# Reading a nanobody interface, swap by swap

The target is a rhodanese-like domain-containing protein from Bacillales.

Target sequence: MEHQPLSVDNLVQKTKDKAPLVLLDVRDAEKFRTGSLQLDGVPLLHLPYAAMQEKNGLSELIANLPPEAQIVTVCTSGNKAEKAAALLREQGLTALSLNGGLTAWRKQNGEK

Starting nanobody, numbered sequentially along the chain: EVQLVESGGGLVQAGGSLRLSCVASGIGASLNFAAWYRQPPGNERDWVATIFRDQIQYADSVKGRFTVSRDNAKNTLYLQMNSLEPEDTATYYCWDWKRYIWGQGTLVTVSS

Backbone model:
Amino acid sequence: MEHQPLSVDNLVQKTKDKAPLVLLDVRDAEKFRTGSLQLDGVPLLHLPYAAMQEKNGLSELIANLPPEAQIVTVCTSGNKAEKAAALLREQGLTALSLNGGLTAWRKQNGEK
Amino acid sequence: EVQLVESGGGLVQAGGSLRLSCVASGIGASLNFAAWYRQPPGNERDWVATIFRDQIQYADSVKGRFTVSRDNAKNTLYLQMNSLEPEDTATYYCWDWKRYIWGQGTLVTVSS
Repeated sequence: MEHQPLSVDNLVQKTKDKAPLVLLDVRDAEKFRTGSLQLDGVPLLHLPYAAMQEKNGLSELIANLPPEAQIVTVCTSGNKAEKAAALLREQGLTALSLNGGLTAWRKQNGEK
Repeated sequence: EVQLVESGGGLVQAGGSLRLSCVASGIGASLNFAAWYRQPPGNERDWVATIFRDQIQYADSVKGRFTVSRDNAKNTLYLQMNSLEPEDTATYYCWDWKRYIWGQGTLVTVSS
């Protein structure tokens, strides 16, 4: 239960509750340039999954996030984002993936 | 313990330029993950730009006109604003991602 992917509804609720969220889009740069999800007051970062797998690929993220941050990893369908969330958790960060990725987000919140 | 102080705001004619500075001070201060936001009079705070390591992302409304840079030796983040329009009138805030802190802001007024 504690590592289950986050549903779109649960993400929206966490935003309403002012949870200290950070969105992390883990798609390659080409996909990221096409757009990502928007949440009022929630920072959006881009770090491709391939870069996360490199030696010290997470070091700047680890060094610069606030200790209370809740990272929500995002990709197109959710699979790569779950792998990214697992890597982040191995480093001691609080991370969950968005279930169904941008595809699920866009279905529930339009194309925006 | 870490403090952010913005400066460089003022009154400028439409089409003009300003450079804003955000100086981070205190033990361990750095601006490796940082952002610029702005709050137009009577409106909510809007995202302007984010810097993450060597990645810089801009809001669509400022892309091509605003440039973020960082001077690590001075722990200073800059926002170069060109081709200013009255709609850019706002109090501009620096945000430190690592510490979740705001500066006090610097007012920019663009006259037509």

Every structure here is predicted, and every binding outcome is computed from those structures rather than measured.

## The CDR3 and CDR2 loops

Problem: The binder's Trp97 rests against target Pro43, and its Tyr100 against target Pro66. How would you rate the CDR3 swaps W97M/Y100L for binding?

Solution: Neutral, the prediction says. Met97 still meets Pro43, Leu100 reaches target Pro20, Pro66 and Glu68, and binder Trp47 picks up target Gly41. Other hydrophobic side chains can apparently stand in for these rings. The starting design remains the template, the best design so far, from which each mutant is made.

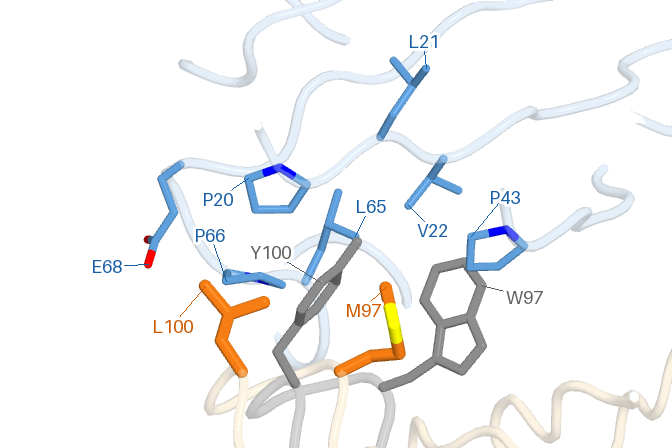
W97M/Y100L near target Pro20, Pro43 and Pro66, with old side chains gray, new ones orange and target residues blue. These views use one predicted model apiece and draw its polar contacts as dashes; the text follows the consensus of the predictions, so the two can differ.

Problem: In CDR2, Phe52 lies against target Leu45 and Leu61. Is binding gained or reduced with F52K?

Solution: Predicted binding is sharply reduced. The mutant has no reliable placement on the target, probably because a charged amine is a poor partner for leucines.

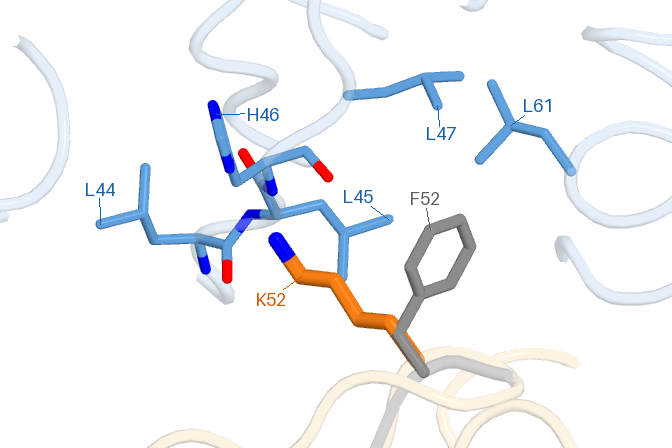
F52K laid onto the template's pose, near target Leu45 and Leu61.

Problem: The binder's Lys98, in CDR3, hydrogen-bonds to the backbone of target Ala63. Should K98R be avoided?

Solution: No, it boosts predicted binding, and this mutant becomes the template. Arg98 keeps the bond, while binder Gln57 loses touch with target Phe32. Arginine's broader hydrogen-bonding group may suit backbone carbonyls, but the contacts alone do not explain the gain.

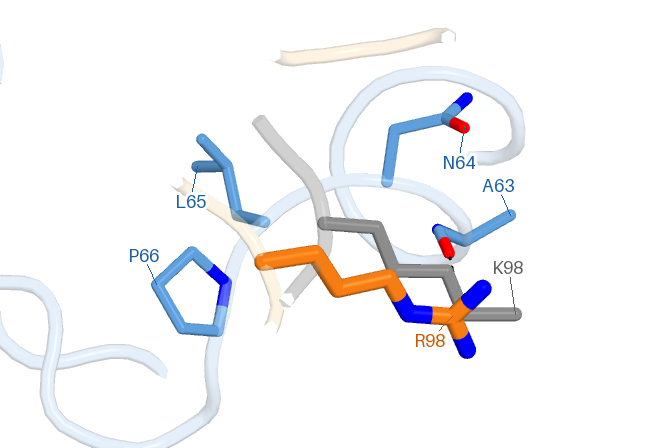
K98R beside target Ala63, Asn64 and Leu65.

Problem: The template's Phe52 touches target Leu45, Leu61 and Asn64. Does F52E do anything to binding at all?

Solution: Yes, it greatly weakens modelled binding, and no convincing complex emerges. Burying a carboxylate against leucines likely costs it its water with little in return.

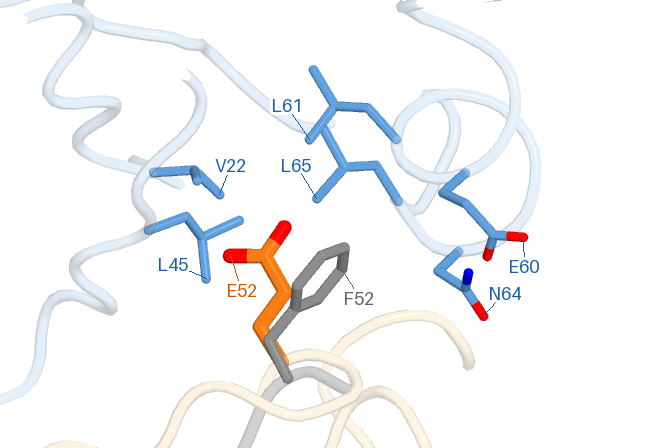
F52E overlaid on the template's pose, near target Leu45, Leu61 and Asn64.

Problem: F52Y adds a hydroxyl to that same ring beside target Leu45, Leu61 and Asn64. Does it leave affinity unchanged?

Solution: No, predicted affinity increases, and Tyr52 joins the template. It keeps the same neighbours. Binder Phe33 gains target Leu45 and Asn64, binder Trp47 gains target Asp40, and binder Asn32 loses its hydrogen bond to Asn64. Tyrosine plausibly preserves the ring's fit while offering a polar edge.

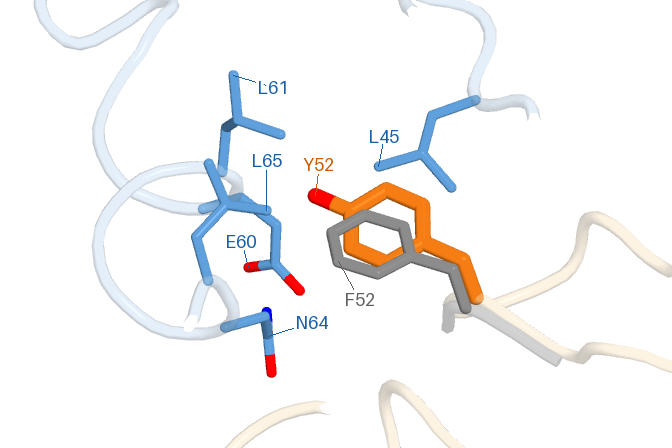
F52Y among target Leu45, Leu61 and Asn64.

## CDR1 and the neighbouring loops

Problem: The binder's Ser30, in CDR1, has no consistent target partner, while its Tyr100 touches target Pro20, Pro66 and Glu68. Would you regret ordering S30N/Y100R?

Solution: No, computed binding improves greatly, and both swaps enter the template. Asn30 also lacks a regular partner, Arg100 retains Pro20 and Pro66, and binder Arg98 adds a hydrogen bond to the backbone of target Leu65. That bond may contribute, but neither swap can be credited alone.

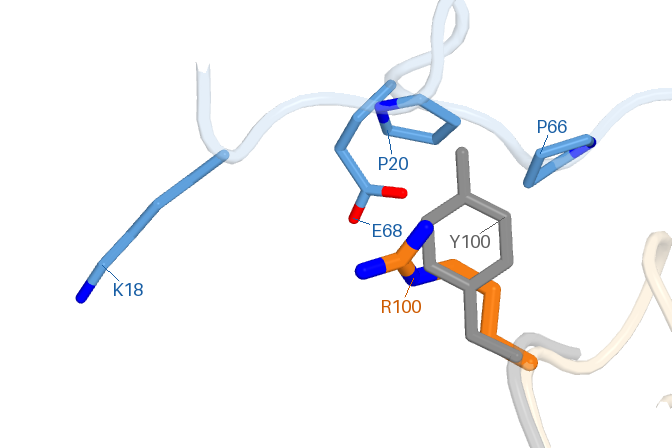
Y100R near target Pro20, Pro66 and Glu68.

Problem: In CDR1, Phe33 sits against target Val22, Pro43, Leu45 and Asn64. How does F33S rate as a modification?

Solution: Very harmful to predicted binding. Ser33 touches only Asn64, hydrogen-bonding to its backbone. Binder Trp97 gains target Val22 and Pro66, while binder Arg100 leaves target Pro20. The new bond seems a poor trade for a ring covering a hydrophobic patch.

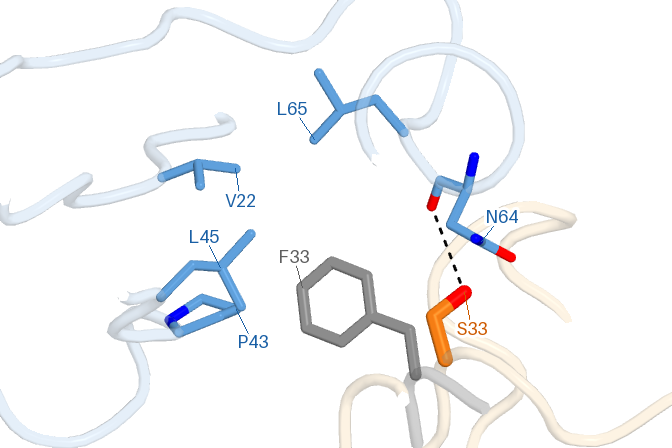
F33S facing target Val22, Pro43, Leu45 and Asn64.

Problem: The binder's Tyr52 now leans on target Leu45 and Asn64. Does binding rise or fall with Y52M?

Solution: It is predicted to fall steeply, with no trustworthy binding arrangement. Methionine is hydrophobic but flexible, which suggests that this site needs the flat, rigid shape of a ring.

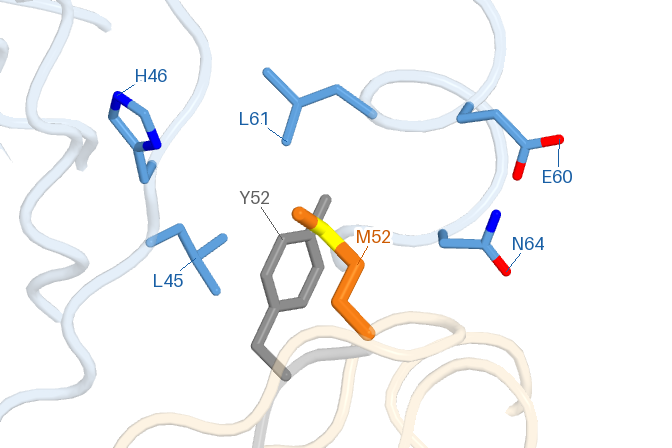
Y52M near target Leu45, Leu61 and Asn64.

Problem: The binder's Arg98 hydrogen-bonds to the backbone of target Ala63 and Leu65 and touches Asn64 between them. Should you steer clear of R98D?

Solution: Yes, modelled binding drops heavily, and the mutant cannot be placed with confidence. A target helix ends here, where exposed carbonyls would likely welcome a positive hydrogen-bond donor and repel a short acid.

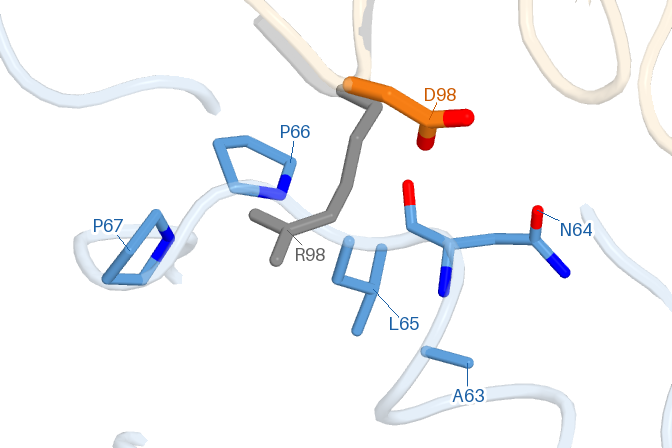
R98D laid onto the template's pose, beside target Ala63, Asn64 and Leu65.

Problem: Y52N puts a small amide where the binder's ring meets target Leu45 and Asn64. Does it make any difference?

Solution: Yes, predicted binding is far weaker, and the complex is too uncertain to read contacts from. Asparagine is probably too short and polar to cover Leu45.

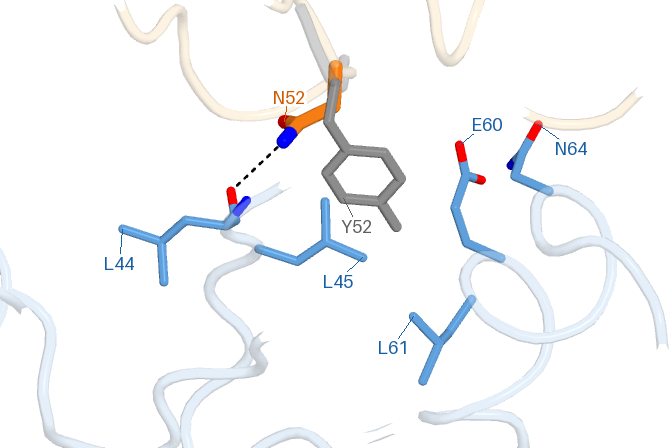
Y52N close to target Leu45, Leu61 and Asn64.

Problem: The binder's Phe33 spans target Val22, Pro43, Leu45 and Asn64. Does F33P leave affinity intact?

Solution: No, computed affinity drops sharply. Pro33 reaches only Pro43. Binder Thr50 and Tyr52 also move against Pro43, while binder Gln55 loses its hydrogen bond to the backbone of target His46. Proline likely leaves the patch underfilled and may distort the loop.

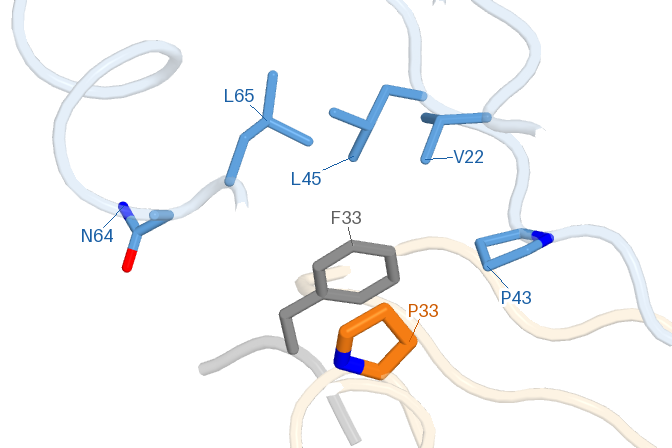
F33P opposite target Val22, Pro43 and Leu45.

## The target's helix end and the adjoining patch

Problem: R98L puts a hydrocarbon where the binder's arginine bonds to the backbone of target Ala63 and Leu65. Is this an order you would regret?

Solution: Probably, since predicted binding gets worse. Leu98 lies against target Asn64, Leu65 and Pro66, but the hydrogen bonds are gone. Close contact apparently replaces only part of what they provide.

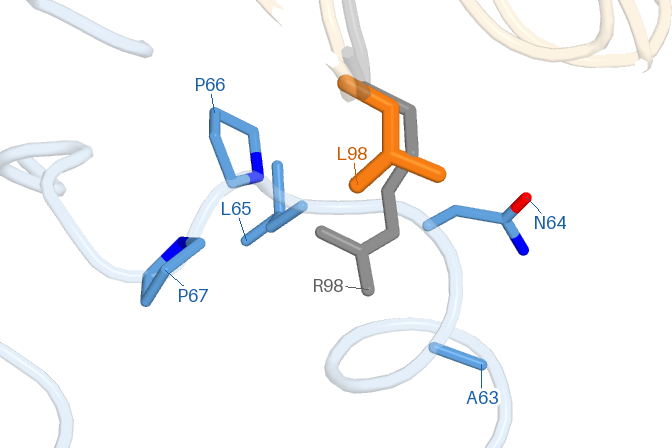
R98L alongside target Asn64, Leu65 and Pro66.

Problem: The binder's Arg98 holds the target backbone at Ala63 and Leu65, and its Arg100 touches target Pro20 and Pro66. How would you rate R98Y/R100F?

Solution: Severely harmful, by prediction, with no dependable complex. Losing Arg98 is a plausible cause given the other swaps there, though its effect cannot be separated from that of Phe100.

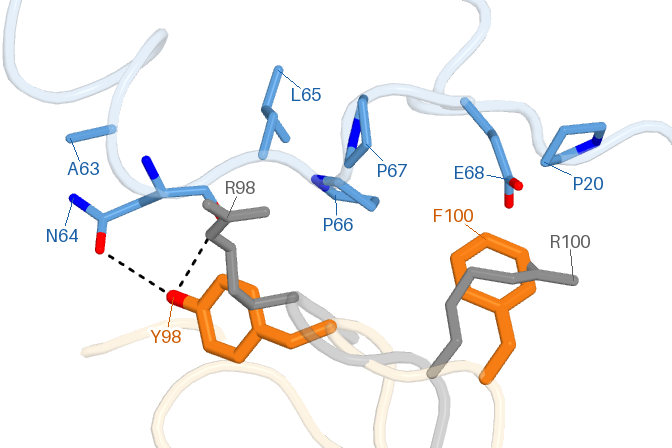
R98Y/R100F near target Pro20, Ala63, Leu65 and Pro66.

Problem: Glutamate reaches farther than aspartate from the position where binder Arg98 meets target Ala63, Asn64 and Leu65. Is binding gained or reduced with R98E?

Solution: Greatly reduced, in the model. Glu98 touches Asn64 but makes neither backbone bond. Extra length presumably cannot help a group with no hydrogen to donate.

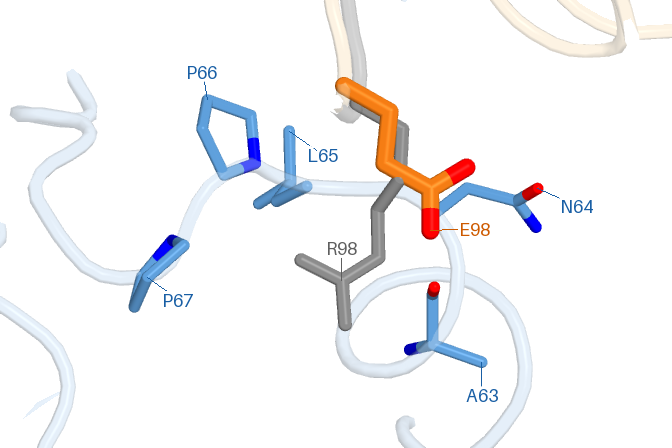
R98E beside target Ala63, Asn64 and Leu65.

Problem: F33Y adds a hydroxyl to the binder ring that contacts target Val22, Pro43, Leu45 and Asn64. Should it be avoided?

Solution: Yes, expected binding plunges, and the mutant's placement becomes uncertain. The patch may offer the hydroxyl neither room nor a partner. The same swap is favored at binder position 52, so its value depends on the surroundings.

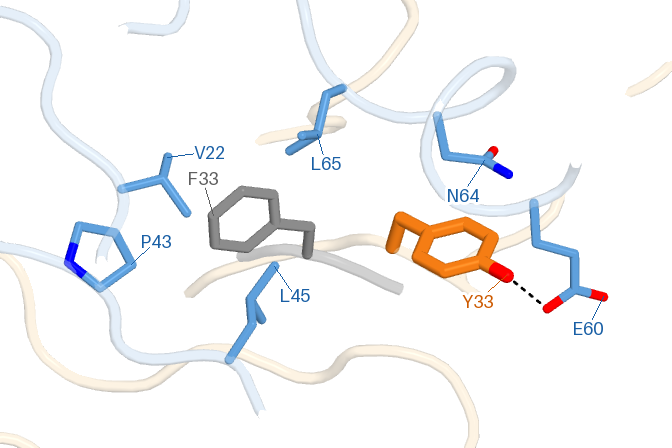
F33Y among target Val22, Pro43, Leu45 and Leu65.

## CDR2 along the target helix

Problem: The binder's Arg53 lies against target Glu60 and forms a salt bridge with it. Does R53K affect binding at all?

Solution: Not really, it is predicted to be neutral, so the template keeps Arg53. Lys53 preserves the contact and the salt bridge, and binder Asn32 regains a hydrogen bond to target Asn64. The two long, positive side chains seem interchangeable here.

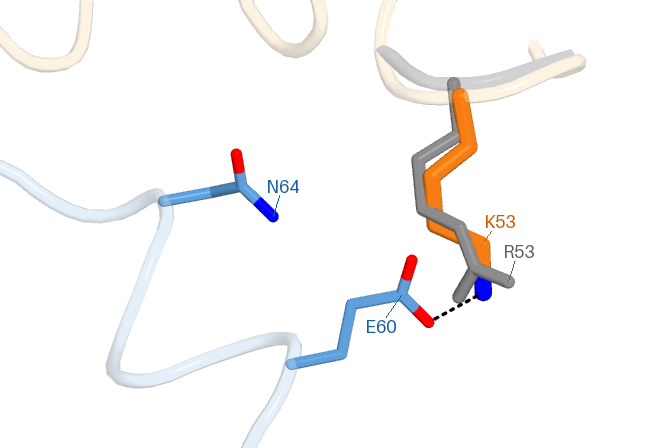
R53K next to target Glu60 and Asn64.

Problem: Y52G removes the binder side chain that meets target Leu45 and Asn64. Does affinity hold up?

Solution: No, predicted affinity falls a long way. Gly52 makes no lasting contact, and binder Gln55 trades target His46 for target Phe32. Binder Arg100 leaves target Pro20 and forms a salt bridge with target Glu68, which apparently cannot make up for the missing ring.

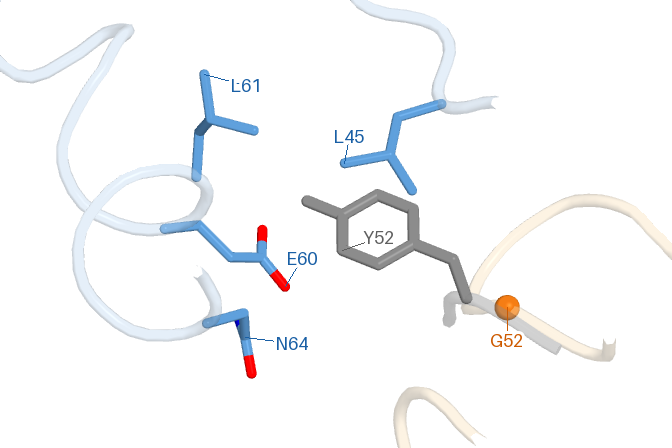
Y52G near target Leu45, Leu61 and Asn64.

Problem: R53I puts a branched hydrophobic residue in place of the binder arginine that pairs with target Glu60. Would you be sorry to have ordered it?

Solution: No, it improves predicted binding and becomes the template. Ile53 touches Glu60 without a salt bridge, and binder Asn32 now rests against target Asn64 and hydrogen-bonds to it. That bond also appears with Lys53, so it is unlikely to explain the gain alone. A compact side chain may simply fit better.

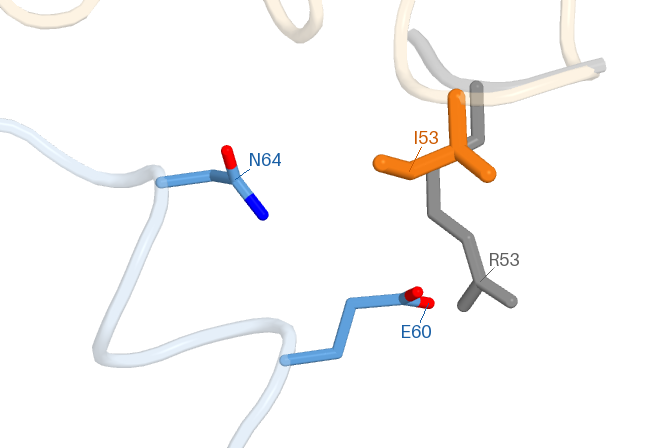
R53I beside target Glu60 and Asn64.

## The whole interface

The best design carries S30N/F52Y/R53I/K98R/Y100R. It is predicted to bind far better than the starting nanobody, and its interface is modelled with confidence.

Final sequence: EVQLVESGGGLVQAGGSLRLSCVASGIGANLNFAAWYRQPPGNERDWVATIYIDQIQYADSVKGRFTVSRDNAKNTLYLQMNSLEPEDTATYYCWDWRRRIWGQGTLVTVSS

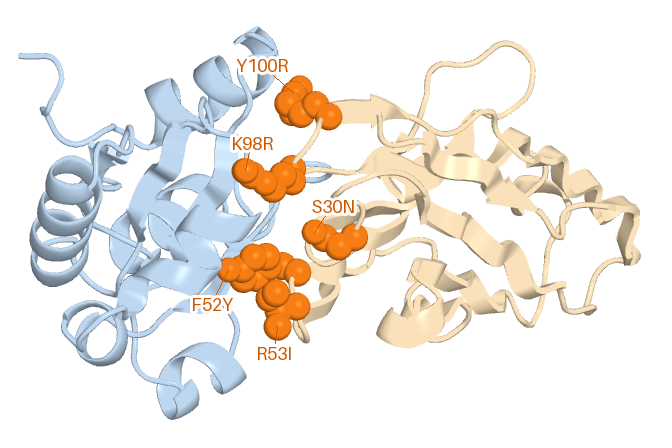
The final complex, with the target pale blue, the binder pale orange and side chains that differ from the start as orange spheres.

The predictions favor a binder anchored at positions 33, 52 and 98. Position 33 prefers phenylalanine over target Val22, Pro43, Leu45 and Leu65. Position 52 calls for an aromatic ring, with tyrosine ahead of phenylalanine, against target Leu45, Leu61 and Asn64. Position 98 does best with arginine donating hydrogen bonds to the target backbone at Ala63 and Leu65.

Other binder positions appear more forgiving. Isoleucine at 53 is favored over a salt bridge, and Asn30 and Arg100 are supported only as a pair. The predictions argue against serine, proline or tyrosine at 33, non-aromatic residues at 52, and leucine or, above all, an acid at 98.